Designing a minibinder for a DUF6998 domain protein

The target was a DUF6998 domain-containing protein from Synechococcales, and the sequence used may be just one domain of it.

Target sequence: MANAKRIHQLLNRLYKICDELSEECDGRPCTPSGFCVGTPGEYLAADAFGLKLLPGNSKDFDAETELGEPVQIRTSGKGSYVPIYGSKGLLLVVRIRRTMIELIYGGPAINPWENARKPNHRGVRSISISLLKGLHAELPLALRLKKICTANQ

Starting binder: SGEEERLKRLFREFYRKNKELNKKFSRKFDALKKSGKATEKDYDDAYREEENEFDDLERAYKRAQ

The two are predicted to dock like this:
């Protein structure tokens, strides 16, 4: 069972070390990337929204809600688009900055799916961050995934 | 509020234009596929064109906010 509080602490330590490296390198960026921050970020996002990460490789979903609803989790990368893999269940898209989780979209996957670019011959449907933010703002409050572990939602 | 309604209206226009853009390029990709002669470059060019048009659309949306 993952401990989100411990993950948060360890990730903070990682960033502090990287800050110190940057200082020793004349202030040049020494930002951690890849799975080193992506994997902890997914755990922090799941914890913040009360999601249960699925063990092993589920084909289409990364997590479930408390009621067993399947959830795709995507983190915002550097590009303008986020890949999505189906219209079923729920979609959580977050941006992760150090240990901070910013909600981009949290709700039914069908809305982003219907507004995403169709797959080209290389196959993956994708949707822009700007469009996701607006779609989230249009969701009825009852359909939104909500943070459950802080007072400052 | 007036600002909230303005932002909703701006988003609805962005949403509508995105739908039109998706339809345009869905038809373009279908035509490439049906031609039986489309090269990797033809698909790449079309995808880049779509990205450029979306970037213009997004830029206009952000500027209007």

The target's site took in a helical patch (Ser130, Leu131, Gly134, Leu135 and Glu138), the helical residues Glu114 and Asn115, a loop from Ala116 to His121, and the strand residues Tyr81 and Ser128. The 65-residue binder met it with two helices. Below, residues numbered up to 65 are the binder's, and higher numbers are the target's. All structures and changes in binding described here were computed, and none was measured.

Step 1. The substitution Y15K replaced a tyrosine in the binder's first helix that lay against the target's Asn115 and Leu135. The variant came out far ahead in the prediction and became the running best. Lys15 still touched Asn115 and formed a salt bridge with Glu138, while Arg12 lost its own bridge to that glutamate. Either the new charge pairing or the removal of a bulky ring could have accounted for the gain.

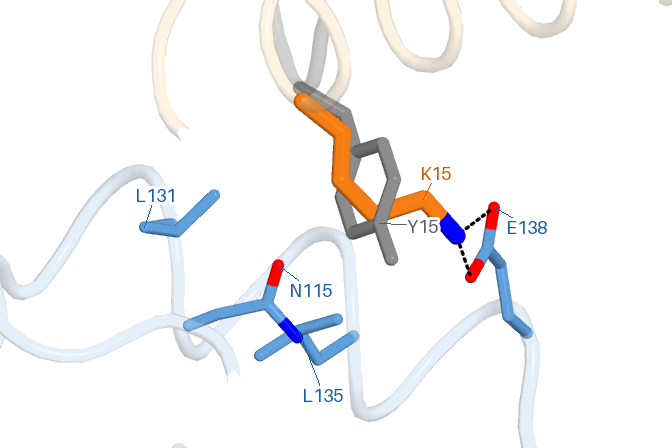
Y15K beside the target's Asn115, Leu131, Leu135 and Glu138, with the old side chain gray, the new one orange and target residues blue. These views use one predicted model apiece and draw its polar contacts as dashes; the discussion ignores those that don't recur across predictions.

Step 2. K15A cut that lysine back to a methyl group, removing the side chain that reached Asn115 and Glu138. The modelled interaction was essentially unchanged, and Lys15 stayed. Alanine only grazed Asn115 and Leu131, but Arg12 resumed its bridge to Glu138. The earlier gain therefore probably owed more to losing tyrosine than to acquiring lysine.

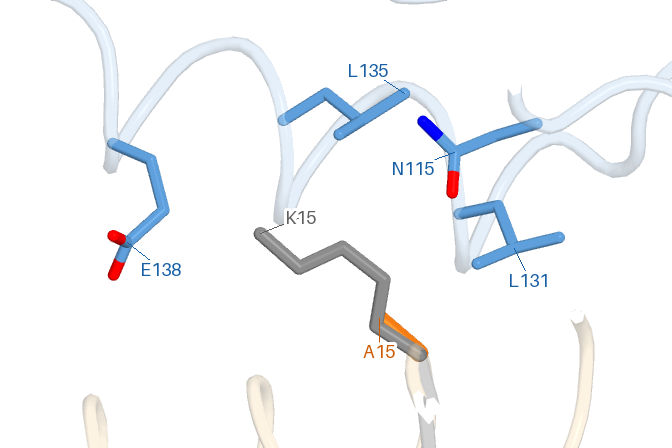
K15A with the target's Asn115, Leu131, Leu135 and Glu138.

Step 3. In the second helix, F54H exchanged a phenylalanine resting on the target's Tyr81 and Ser128 for a smaller, polar ring. The substitution was computed to be favorable and joined the running best. His54 lay against Arg117 instead. Histidine may have suited these polar surroundings better, though the contacts alone did not establish why.

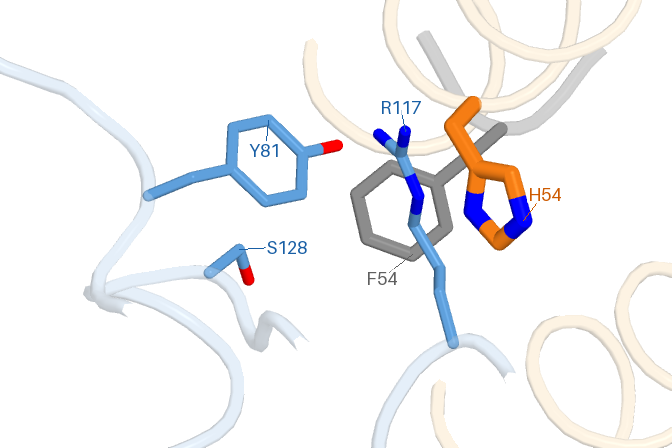
F54H with the target's Tyr81, Arg117 and Ser128.

Step 4. F11E and D55E were made together. Phe11 had covered the target's Leu131, Gly134, Leu135 and Glu138, whereas Asp55 had only brushed Tyr81. The pair scored far below the running best and was discarded. The variant could not be placed reliably on the target. A carboxylate facing leucines and Glu138 was the likelier cause, although the two substitutions were not separated.

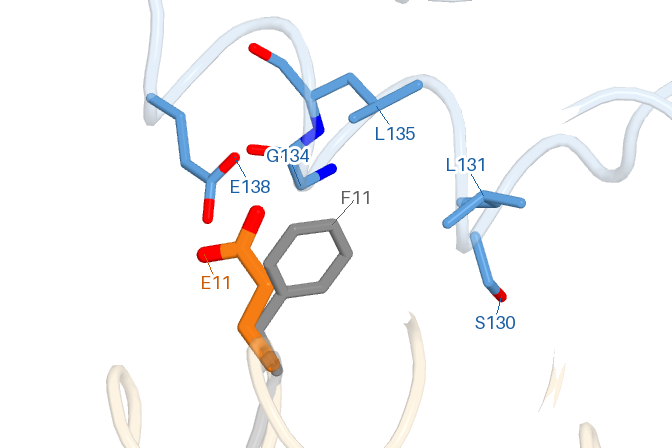
F11E, with the variant superimposed on the earlier design's pose, near the target's Ser130, Leu131, Gly134, Leu135 and Glu138.

Step 5. Y47T and E50Q altered the part of the second helix facing the target's loop. Tyr47 had touched Asn120 and hydrogen-bonded to His121, and Glu50 had formed a salt bridge with Arg117. The modelled interaction got stronger, and both substitutions were carried forward. Thr47 made only faint contact with Asn120, as did Gln50 with Arg117, Lys118 and Pro119, but the binder's Phe29 now rested on Pro119. The loop may have settled differently against the binder, though neither substitution could be credited alone.

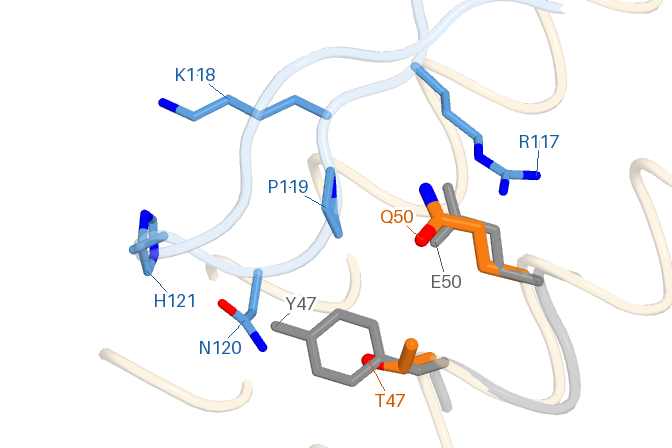
Y47T and E50Q along the target's Arg117, Lys118, Pro119, Asn120 and His121.

Step 6. F11W enlarged the ring that lay over the target's Leu131, Gly134, Leu135 and Glu138. The variant scored about level with the running best, which kept Phe11. Tryptophan covered the same residues and added a hydrogen bond to Glu138, while Lys15 lost touch with Asn115. The patch apparently had room for a larger aromatic group, perhaps because Gly134 has no side chain.

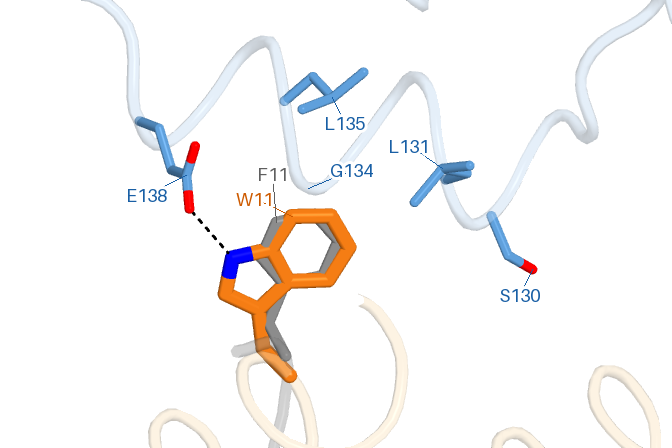
F11W over the target's Ser130, Leu131, Gly134, Leu135 and Glu138.

Step 7. Q50M put a nonpolar side chain where glutamine had skimmed the target's Arg117, Lys118 and Pro119. The prediction hardly moved, and Gln50 remained. Methionine did settle against Arg117, but a contact at this position seemed to add little.

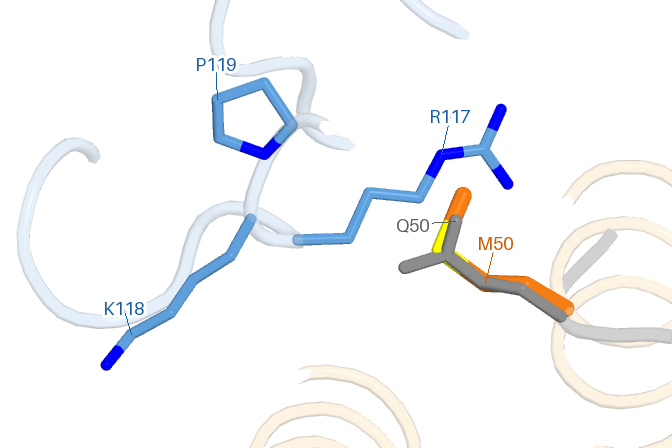
Q50M near the target's Arg117, Lys118 and Pro119.

Step 8. F14P and F29H replaced two phenylalanines of the first helix. Phe14 had contacted the target's Ser130 and Leu131, and Phe29 its Pro119 and Asn120. This variant fell far behind in the prediction and was dropped. Pro14 had no persistent contact, and His29 retained only Asn120. Lys15 and Asn22 also lost contacts, while new ones appeared at Glu4 and Lys8. Proline lacks the backbone NH that a helix needs and may have distorted this one, but its effect was not isolated.

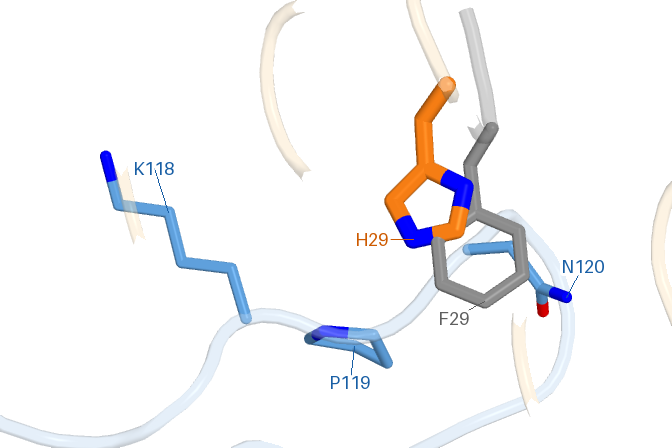
F29H near the target's Lys118, Pro119 and Asn120.

Step 9. N18L substituted leucine for an asparagine that hydrogen-bonded to the backbone of the target's Asn115 and touched Leu131. It was computed to be strongly unfavorable and was not kept. Leu18 still met Leu131, but the hydrogen bond was gone, and the binder's Phe14 and Tyr61 both lost contact with Ser130. Although similar in size, leucine offers no polar partner to a backbone, which probably explained the loss.

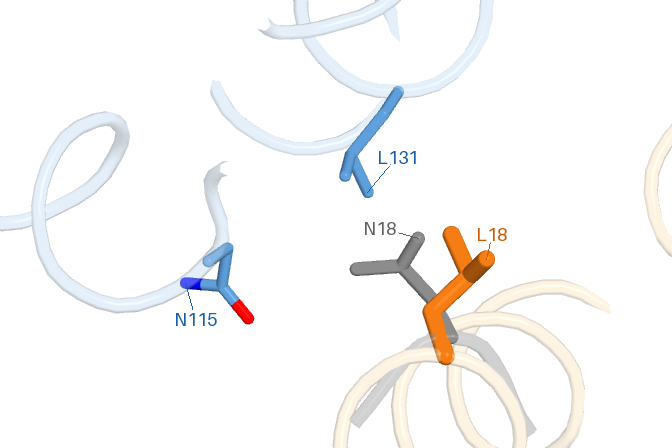
N18L with the target's Asn115 and Leu131.

Step 10. E51R reversed the charge of a residue in marginal contact with the target's Arg117. The variant came out neither ahead nor behind in the prediction, so Glu51 was retained. Arg51 sat near the like charge of Arg117 without evident cost, perhaps because both flexible side chains could remain solvated.

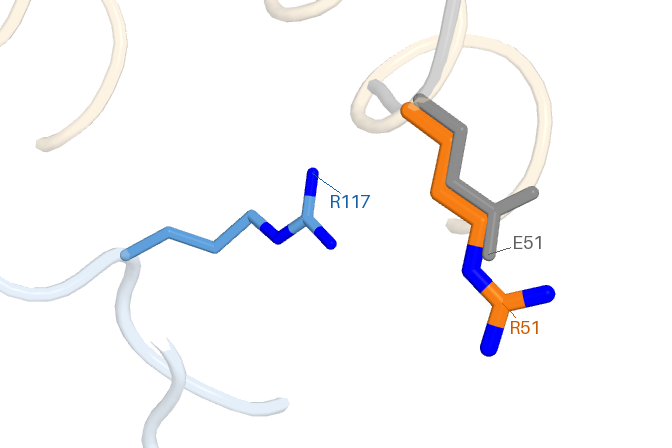
E51R beside the target's Arg117.

Step 11. E58I removed a glutamate that hydrogen-bonded to the target's Ser128 and Ser130. Predicted binding stayed about the same, and the running best was unaltered. Ile58 leaned on Tyr81 and Ser128, and Asp55 gained a hydrogen bond to Tyr81. These new contacts may have offset the lost ones.

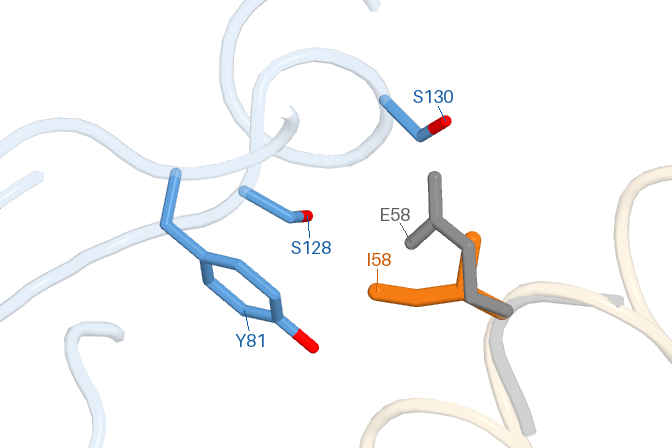
E58I with the target's Tyr81, Ser128 and Ser130.

Step 12. F11V and N22L changed the ring over the target's leucine patch and an asparagine farther along the same helix. Asn22 had hydrogen-bonded to the backbone of Asn115 and Ala116 and touched Arg117. The combination scored far below the running best and was set aside. No dependable binding arrangement emerged. Valine offered less nonpolar surface, and leucine could make no side-chain hydrogen bonds, so either or both might have been responsible.

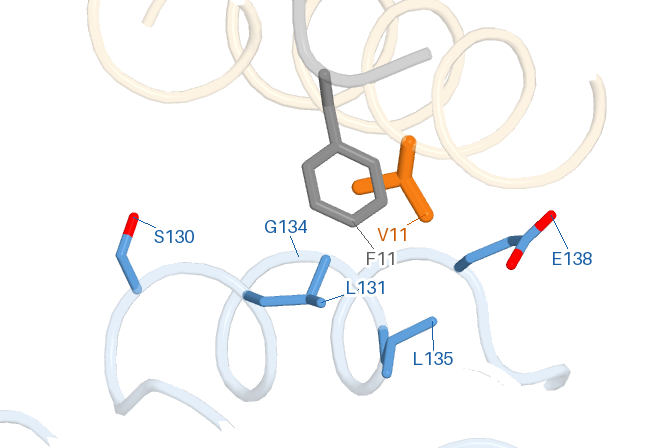
F11V near the target's Ser130, Leu131, Gly134, Leu135 and Glu138.

Step 13. N22H placed another polar group at the position that bonded to the backbone of the target's Asn115 and Ala116. The modelled interaction became much weaker, and Asn22 stayed. Histidine kept a hydrogen bond to Ala116 but lost Asn115 and the contact with Arg117. Polarity alone seemed insufficient, and the geometry of the amide probably mattered.

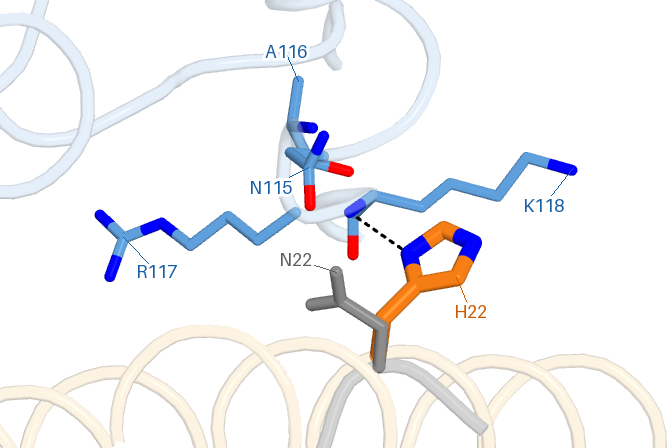
N22H with the target's Asn115, Ala116, Arg117 and Lys118.

Step 14. N22Y introduced a large aromatic side chain in place of the same backbone-binding asparagine. It came out far behind in the prediction and was not adopted. Tyr22 lay along the target's Arg117 and Lys118 but bonded to neither Asn115 nor Ala116. Surface contact apparently could not replace those hydrogen bonds.

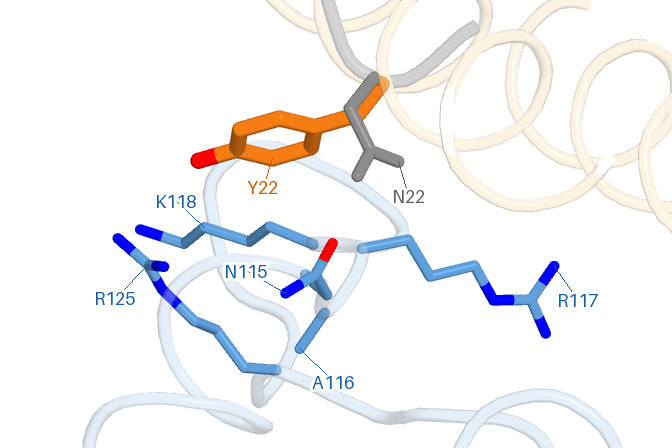
N22Y with the target's Asn115, Ala116, Arg117, Lys118 and Arg125.

Step 15. F11L exchanged the ring spanning the target's Leu131, Gly134, Leu135 and Glu138 for an aliphatic group. The substitution was computed to be highly unfavorable, and Phe11 was kept. Leu11 reached only Gly134 and Glu138, while Lys15 shifted from Asn115 toward Leu135 and Glu138. Since tryptophan had been tolerated, the position seemed to need a broad ring that could reach both target leucines.

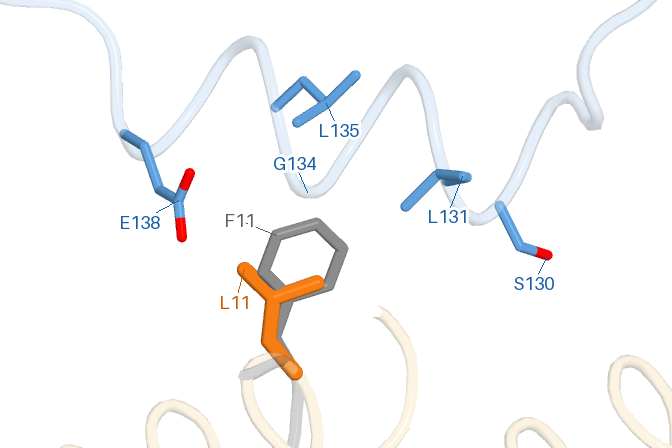
F11L over the target's Ser130, Leu131, Gly134, Leu135 and Glu138.

Step 16. N22V put a small, branched, nonpolar residue where asparagine had engaged the target's Asn115, Ala116 and Arg117. The variant scored well below the running best, a large loss, and was discarded. Its position on the target was uncertain. Valine is compact, so excess bulk was unlikely to be the common problem at this position, whereas loss of the amide fitted every variant.

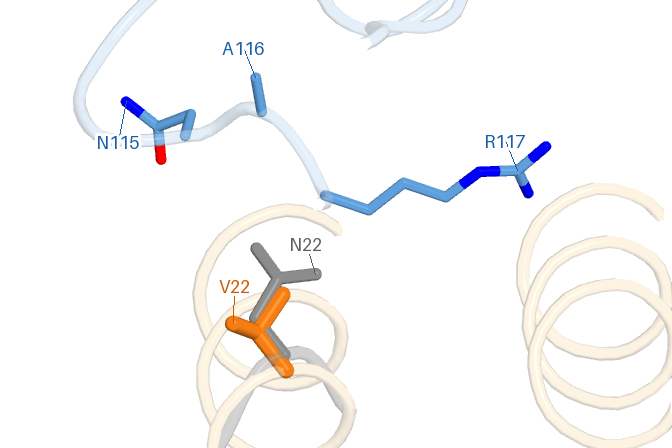
N22V, with the variant superimposed on the earlier design's pose, near the target's Asn115, Ala116 and Arg117.

Step 17. N22H was combined with D30E. Asn22 had bonded to the target's backbone at Asn115 and Ala116, while Asp30 had no lasting contact with the target. The modelled interaction weakened sharply, and neither substitution was kept. His22 bonded to Ala116 and touched Arg117 but again missed Asn115, and Glu30 made no consistent contact. Histidine alone had produced a large loss in step 13 and was probably the cause here too.

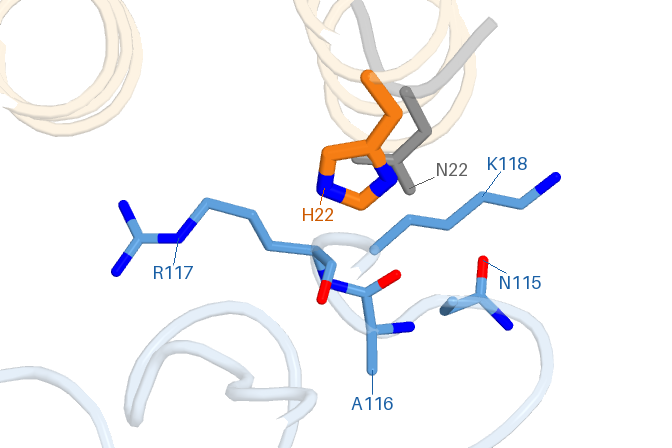
N22H beside the target's Asn115, Ala116, Arg117 and Lys118.

Step 18. K19R preserved the positive charge of a lysine that lightly touched the target's Glu114 and Asn115. The substitution was computed to be roughly neutral, leaving Lys19 in place. Arg19 gained a hydrogen bond to Asn115, but this may have been little better than the bonds to water it replaced.

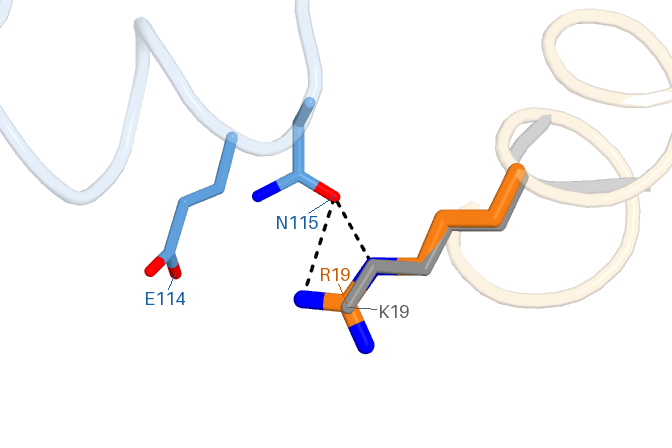
K19R with the target's Glu114 and Asn115.

Step 19. N18D converted to a carboxylate the amide that bonded to the backbone of the target's Asn115 and touched Leu131. The variant came out behind in the prediction, though less severely than N18L, and Asn18 was retained. Asp18 only grazed those residues, and Asn22 also lost its backbone hydrogen bonds. Like leucine, ionized aspartate has no side-chain hydrogen to donate, which suggested that Asn18 served as a donor and helped position the helix for Asn22.

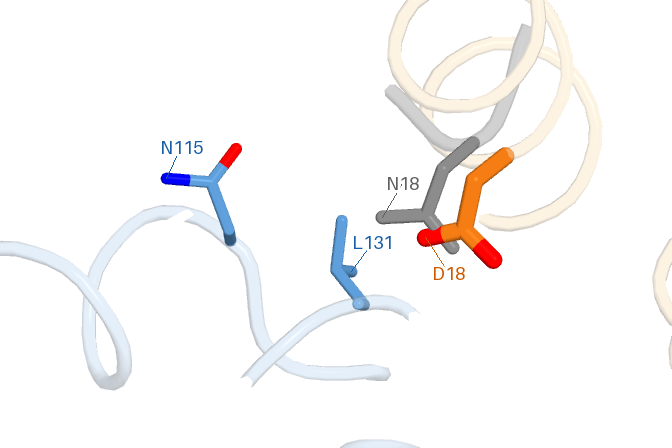
N18D with the target's Asn115 and Leu131.

The best design overall was the one reached in step 5, carrying Y15K, F54H, Y47T and E50Q. It scored far above the starting binder, and its interface was predicted with confidence.

Final binder: SGEEERLKRLFREFKRKNKELNKKFSRKFDALKKSGKATEKDYDDATREQENEHDDLERAYKRAQ

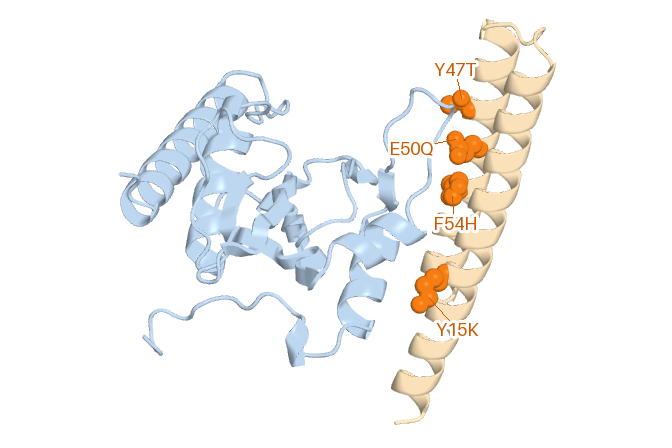
The final complex, with the target pale blue, the binder pale orange and the side chains that differ from the start shown as orange spheres.

For this target, the predictions favored an interface carried by the binder's first helix. Position 11 called for an aromatic ring, phenylalanine or tryptophan, over the target's Leu131, Gly134 and Leu135. Positions 18 and 22 called for asparagine, with Asn18 bonding to the backbone of Asn115 and Asn22 to that of Asn115 and Ala116. Phe14 against Leu131 and Phe29 against Pro119 added nonpolar contacts, though they were only tested together. At position 15, lysine or alanine was preferred to tyrosine.

In the second helix, the predictions favored histidine at 54 and the combination of threonine at 47 with glutamine at 50. The further substitutions at 50, 51 and 58, like arginine at 19, made little difference. The changes to avoid, on this computed evidence, were giving up the aromatic ring at 11, replacing either asparagine even with a polar relative, and probably putting proline into the first helix.